Target, a SUKH-4 family immunity protein from Nocardia: MNRVPGWVGKFDPDEIREVWDGKIEPVDGGLVGPGVSADTRRFLTEVGLPTVEVYGISFVRDERLSRRLRHDDREYLVVAEEYDPKFVFAIDVRSDSVFKVYRPSSKYTQFCNSDIAAFTFFFGLLNRDVLGSDGEIIGDAIPTVRTALRERDPAALDTDTQWDALLDDLDTQYRY

Starting antibody Fv, numbered sequentially along each chain: VH: EVKLHQSGAELVNPGASVKISCKAPGYIFTNTPMEWVKQRPGHGLEWIGEILIKGGDTNYNEKFKDKATFTADTSSNTAYMQLSSLTSDDSAVYYCAKPNFLYWGQGTTVTVSS VL: DIELTQSPSSMYASLGERVTITCKASQDVKKYLNWFQQKPGKSPKTLIYHADKLKDGVPSRFSGSGSGQDYSLIISSLEFEDMGIYYCLQLSEYTTTFGGGTKLELK

Co-folded model of the target and the binder:
């Protein structure tokens, strides 16, 4: 029996496509290896991942989606890389949550979002509303992004999460 | 401009240990690795490894894992490298760099006396 | 380990000349490659990161290009202050490696 993905009631695919201005495309299901939840696989193959870089983050859209990163008893699907590719954003395949991970060591693992839909949506909001077309920080938009996170993915704003740290950093750059 | 400030030159005896510091000022790039590099004539540049100052995670070049030990002090944003059981092969200039090798320290010369 | 082979190992060039230095990696480094300059007795100074991005404060006569295994550093018009040794480095995997360097001397 088919079930509705957990993210569908929280994030409309068309809303996600809109925040990316259409710069998000489904990935080929053949690129995504086994062991990924049905909810995550459906998101990747029906909504996909961004086709543009955001804030030094590049999304993985090729055969690397068949690879897994293992730390202790956790298994991750890497979906994005920073300029230093030892830092990645990855889906924990058991929980569907997205973490920022330091690949060489399991000690550094930072919660980012509750699922891939939240992850792509909020980086879309960051790209659209906070990061200006010329690299300028639009600081007046930061509180709106925090409010949206609090309402739609509140775990993302817990202490020392990726969004907690990132929004504080951007707010500091804007003010000084 | 970001400036990485390293501790001063060291003249040490064979068999001793030395500890080099590298301080990264300000709030910039706090969650990125501090890199350590060895340079001496005839051997080029060699990556020793890296440490995340927050949390203390390390990633060593296998060649140096028994020679170098990284530690950090999060409150002062300072990384340390200890070199142990020094020999003449350890005489070199040691650099720190952060992030992604964008900024380099001024270098610390270690001379192991014969 | 990923080996980086720089060419040439040394060269002479005149003021105003276009200079090209190459770095060949033993495998695809996915543009995770930096170029830096080191003058005698001085610390390294990064010029280019991520293959083709100019670091802030570096003169625009410097540029980088390449992908996969083949990368180049270009100085469009050589100036007196550009003497020194140029290195590439890669950070595409868990370990970082360096090229052997290219010594640039004025005629």

All structures and changes in binding were predicted, not measured.

## Trial 1: heavy E50D

Heavy E50D, in CDR-H2, made predicted affinity far lower than that of the starting design, the first baseline. The glutamate had formed a salt bridge with target K86 and a hydrogen bond with target Y102, packing against both. The model could not place the variant reliably, but aspartate, one methylene shorter, may have fallen short of these partners.

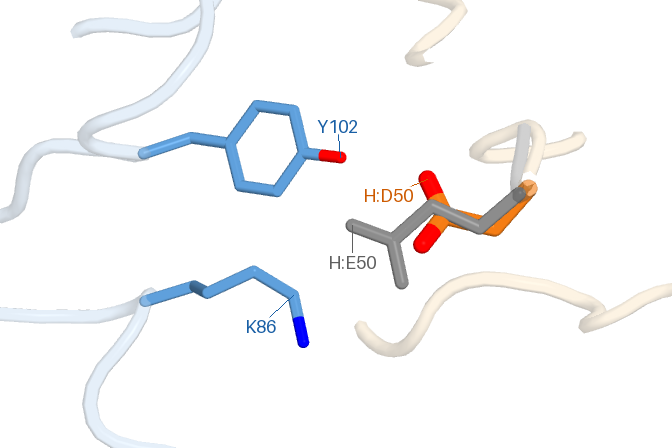
Heavy E50D laid onto the earlier design's pose beside target K86 and Y102, with the old side chain gray, the new one orange and target residues blue. Throughout, dashed lines are the polar contacts of just the one model drawn; the discussion ignores those that don't recur across predictions.

## Trial 2: light Y94D

Light Y94D, in CDR-L3, was expected to enhance affinity and became the baseline. The tyrosine had rested against target R103 and P104 and hydrogen-bonded to the R103 backbone. Aspartate traded those contacts for a salt bridge with R103, suggesting that this loop arginine was better served by a charge than by a ring.

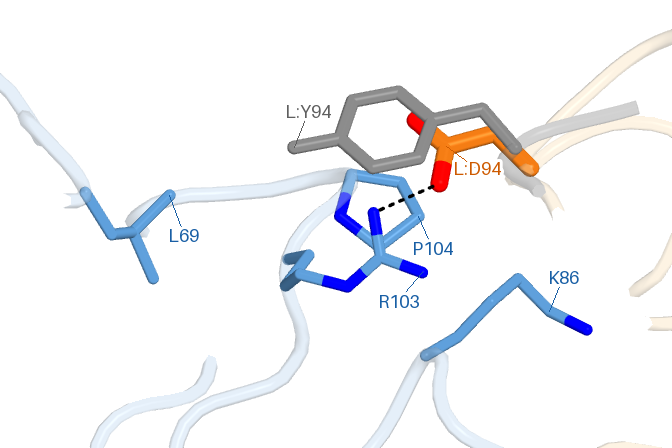
Light Y94D with target L69, K86, R103 and P104.

## Trial 3: heavy L52H

With L52H in heavy CDR-H2, the antibody was far less likely to bind, by the model, and the mutation was dropped. Leucine had nestled among three target aromatics, F87, Y102 and Y108. No dependable structure emerged, though a polar, rigid imidazole plausibly fitted this hydrophobic patch badly.

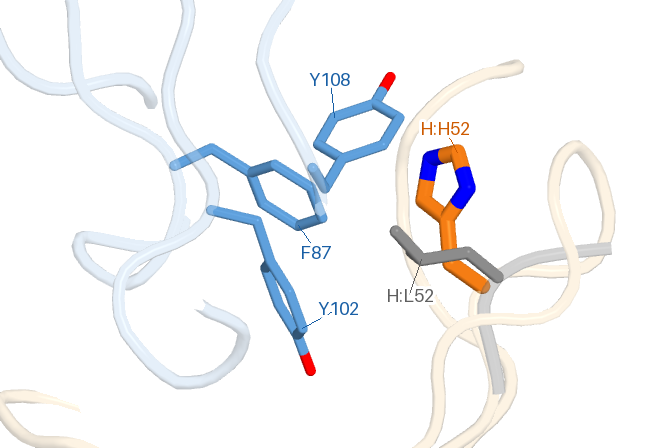
Heavy L52H with target F87, Y102 and Y108.

## Trial 4: heavy E50Y

Heavy E50Y gave a poorer predicted binder and was not kept. Tyrosine still packed against target K86 and hydrogen-bonded to Y102, but could not form the salt bridge. The antibody also shifted, gaining heavy CDR-H1 contacts with target Y83, D84 and D169 while heavy D57 lost its hold on target Y102 and S105. These gains apparently did not cover the losses.

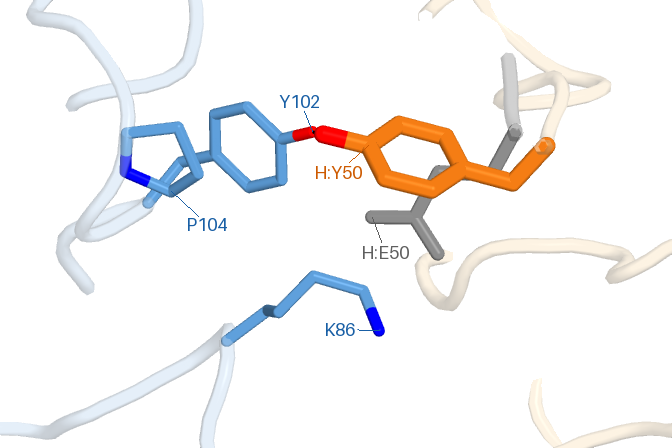
Heavy E50Y with target K86, Y102 and P104.

## Trial 5: heavy K54H + light S92N

Predicted affinity was lower for heavy K54H + light S92N, so the baseline stood. In CDR-H2, the lysine's salt bridge to target D160 disappeared, and the shorter, mostly neutral histidine found no lasting partner. In CDR-L3, serine had grazed target P85 and R103, and asparagine grazed only P85. The lost charge pair was the likelier cause, but neither mutation was tested alone.

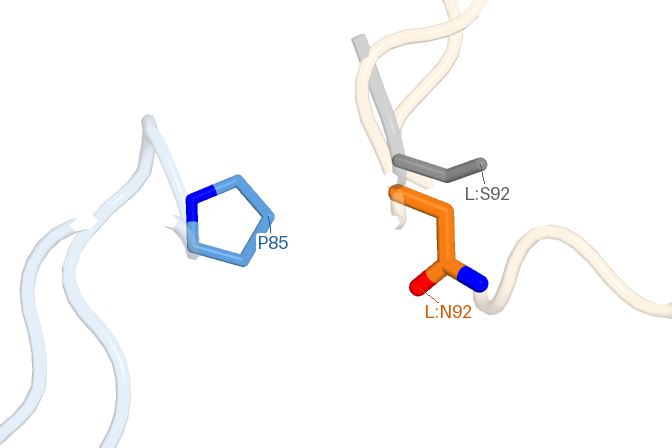
Light S92N with target P85.

## Trial 6: heavy D57E

Heavy D57E, in CDR-H2, left predicted affinity about the same and was not adopted. Glutamate preserved the hydrogen bond to target S105 and the packing against S105 and K107. It gave up the aspartate's contact with target Y102 and its hydrogen bond to the Y108 backbone, so these were perhaps dispensable.

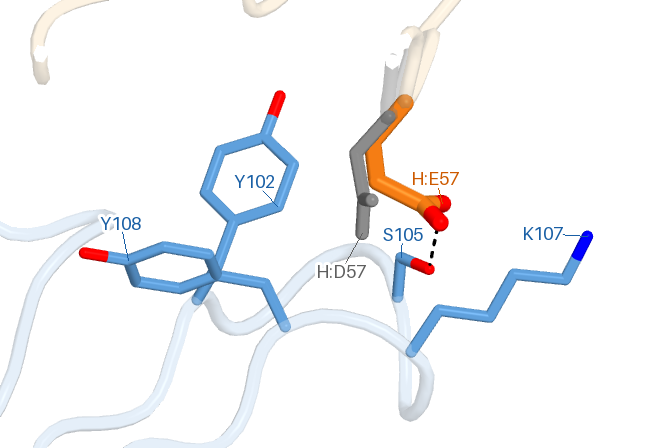
Heavy D57E with target Y102, S105, K107 and Y108.

## Trial 7: light E93I

The model rated light E93I, in CDR-L3, about as likely to bind as the baseline, which stayed. Glutamate had only brushed target K86 and R103, whereas isoleucine packed against R103. Nearby, light L91 moved from target D84 to P85. The small rearrangements seem to have evened out.

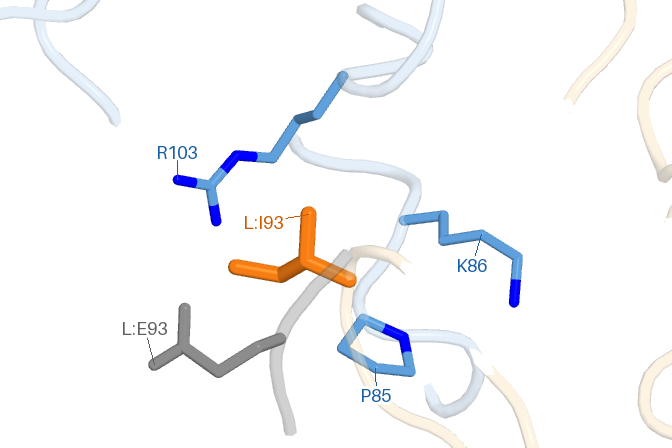
Light E93I with target P85, K86 and R103.

## Trial 8: heavy L52E

Heavy L52E was expected to reduce affinity sharply and was discarded. The variant had no trustworthy placement on the target. Putting a carboxylate where leucine had met target F87, Y102 and Y108 would probably mean stripping water from a charge with little in return.

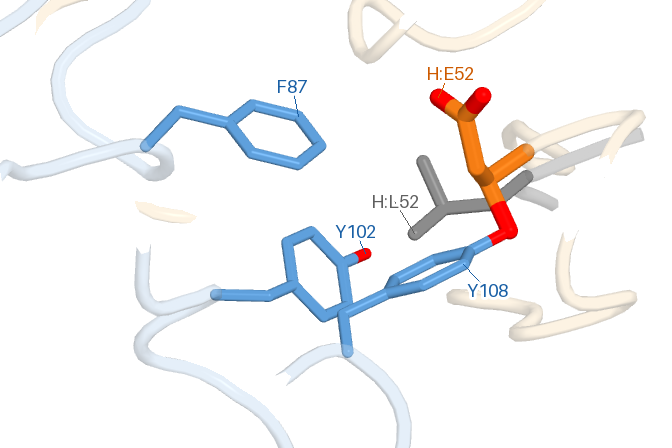
Heavy L52E with target F87, Y102 and Y108.

## Trial 9: light K53H

Light K53H, in CDR-L2, made little difference to predicted affinity and was set aside. The lysine had formed a salt bridge with target E53, which histidine only skimmed. That pair may have been worth little, as solvent-exposed salt bridges often are.

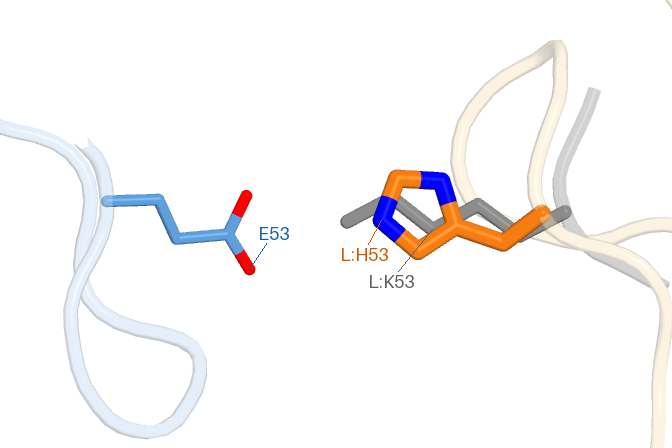
Light K53H with target E53.

## Trial 10: heavy E50L

A far poorer predicted binder came from heavy E50L, and the model could not settle how it docked. Leucine removed a negative charge from the vicinity of target D84, but could neither pair with K86 nor hydrogen-bond to Y102. Together with the aspartate and tyrosine results, this suggested that both charge and reach mattered. The glutamate stayed.

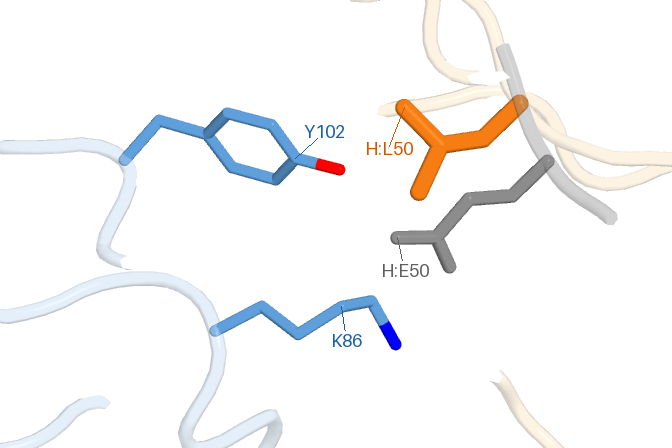
Heavy E50L with target K86 and Y102.

## Trial 11: light Y32F

Light Y32F, in CDR-L1, lowered predicted affinity and was rejected. Phenylalanine packed against target Y83 and P85 as tyrosine had, but lacked the hydroxyl that hydrogen-bonded to target E81. Ring packing without a polar contact was apparently not enough.

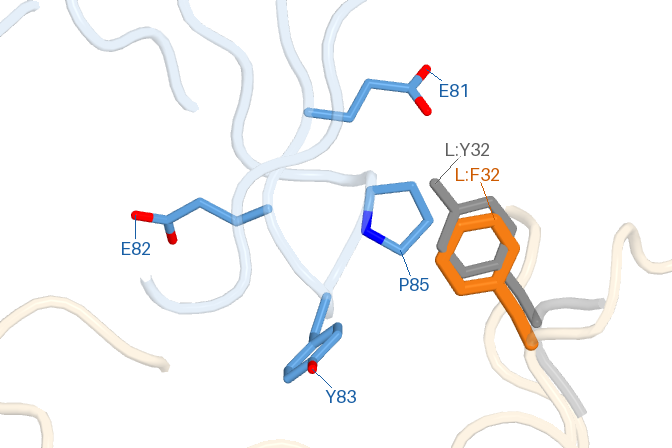
Light Y32F with target E81, E82, Y83 and P85.

## Trial 12: light Y32H

Predicted affinity was higher with light Y32H, which joined the baseline. Histidine kept the packing against target Y83 and P85 and exchanged the E81 hydrogen bond for one to the Y83 backbone. Light E93 also gained packing and a salt bridge with target R103, although it now lay near the like charge of E81. A smaller ring that could still hydrogen-bond may have let the light chain seat more snugly.

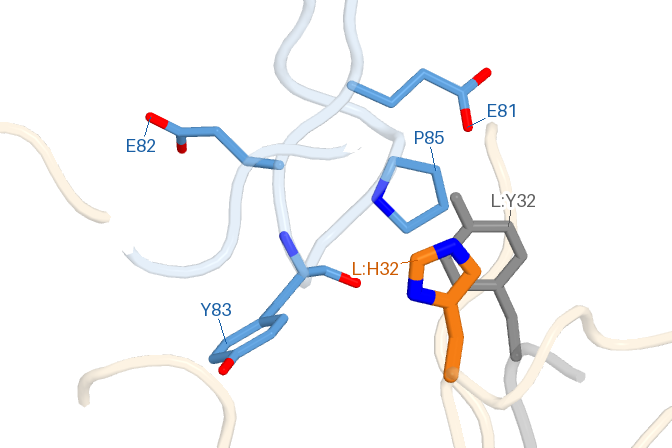
Light Y32H with target E81, E82, Y83 and P85.

## Trial 13: heavy I28T + F29R

Heavy I28T + F29R, both in CDR-H1, produced a better predicted binder and the new baseline. The two hydrophobic residues had leaned on target Y174. Afterwards, threonine only grazed target D169, while arginine formed salt bridges with D160, D164 and D168, packed along the helix around A165, and made hydrogen bonds involving the backbone with D164 and D169. Neighboring heavy T30 gained contacts with target A165, L166 and D169.

A long cationic side chain suits such a cluster of aspartates, so the arginine probably drove the gain, although no variant separated the two mutations.

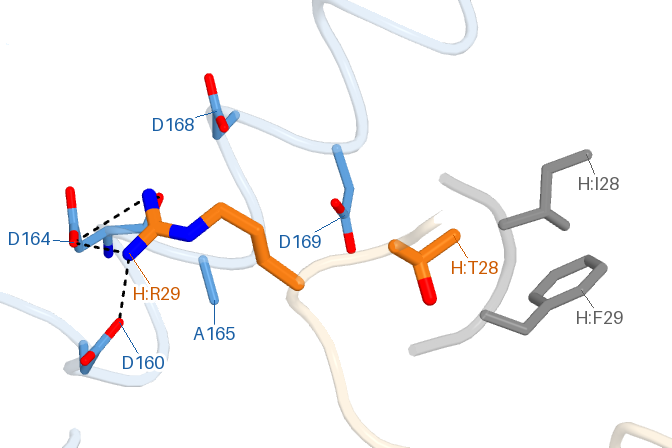
Heavy F29R and I28T with target D160, D164, A165, D168 and D169, the old binder laid onto the new pose.

## Trial 14: heavy T30M

Predicted affinity hardly moved with heavy T30M, in CDR-H1, so threonine was retained. Methionine kept the packing against target A165 and L166, and its backbone still hydrogen-bonded to D169. Extra packing against D169 replaced the threonine side chain's hydrogen bond, seemingly an even trade.

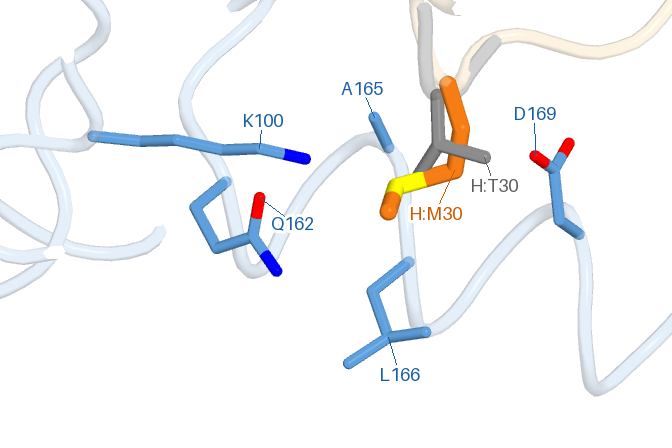
Heavy T30M with target K100, Q162, A165, L166 and D169.

## Trial 15: heavy L52V

Heavy L52V was less likely to bind, by the model, and was not carried forward. Valine still touched target F87 and Y102 but no longer reached Y108, and new packing of heavy D57 against Y108 did not compensate. The penalty was milder than for histidine or glutamate, suggesting that the patch needed hydrophobicity first and sufficient length second.

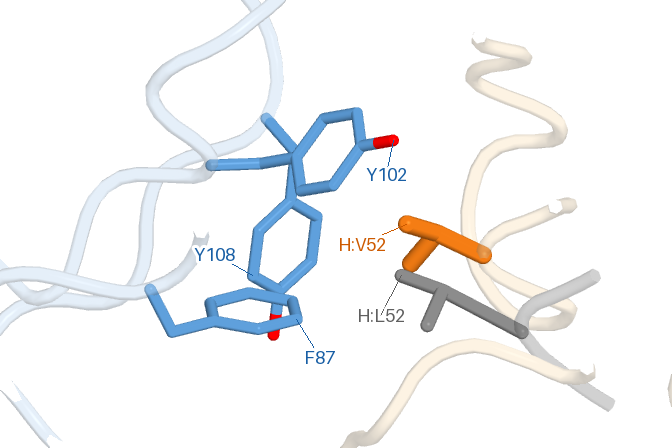
Heavy L52V with target F87, Y102 and Y108.

## What the target wants

The best design carried heavy I28T + F29R and light Y32H + Y94D. It was a far better predicted binder than the start, with a confidently modelled interface.

Final sequence: VH: EVKLHQSGAELVNPGASVKISCKAPGYTRTNTPMEWVKQRPGHGLEWIGEILIKGGDTNYNEKFKDKATFTADTSSNTAYMQLSSLTSDDSAVYYCAKPNFLYWGQGTTVTVSS VL: DIELTQSPSSMYASLGERVTITCKASQDVKKHLNWFQQKPGKSPKTLIYHADKLKDGVPSRFSGSGSGQDYSLIISSLEFEDMGIYYCLQLSEDTTTFGGGTKLELK

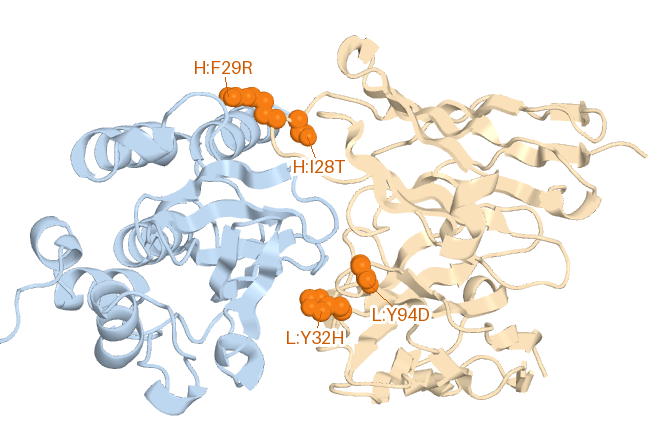
The final complex, with the target pale blue, the binder pale orange and side chains that differ from the start as orange spheres.

The predictions favored keeping two CDR-H2 anchors: heavy E50, an acid long enough to engage target K86 and Y102, and heavy L52, a hydrophobe spanning target F87, Y102 and Y108. They also favored arginine at heavy 29, tested alongside T28, facing the target's D160, D164 and D168. Light 32 did best with a small hydrogen-bonding ring against target Y83 and P85, and in the final model its histidine reached E81 as well.

Acidic CDR-L3 residues suited target R103, although in the final model light E93 held that salt bridge and D94 had no steady contact. Heavy 30 and 57 and light 53 and 93 each tolerated the one substitution tried alone. The predictions argued against shortening or neutralizing heavy E50, making heavy 52 polar or smaller, and removing the hydrogen-bonding group from light 32.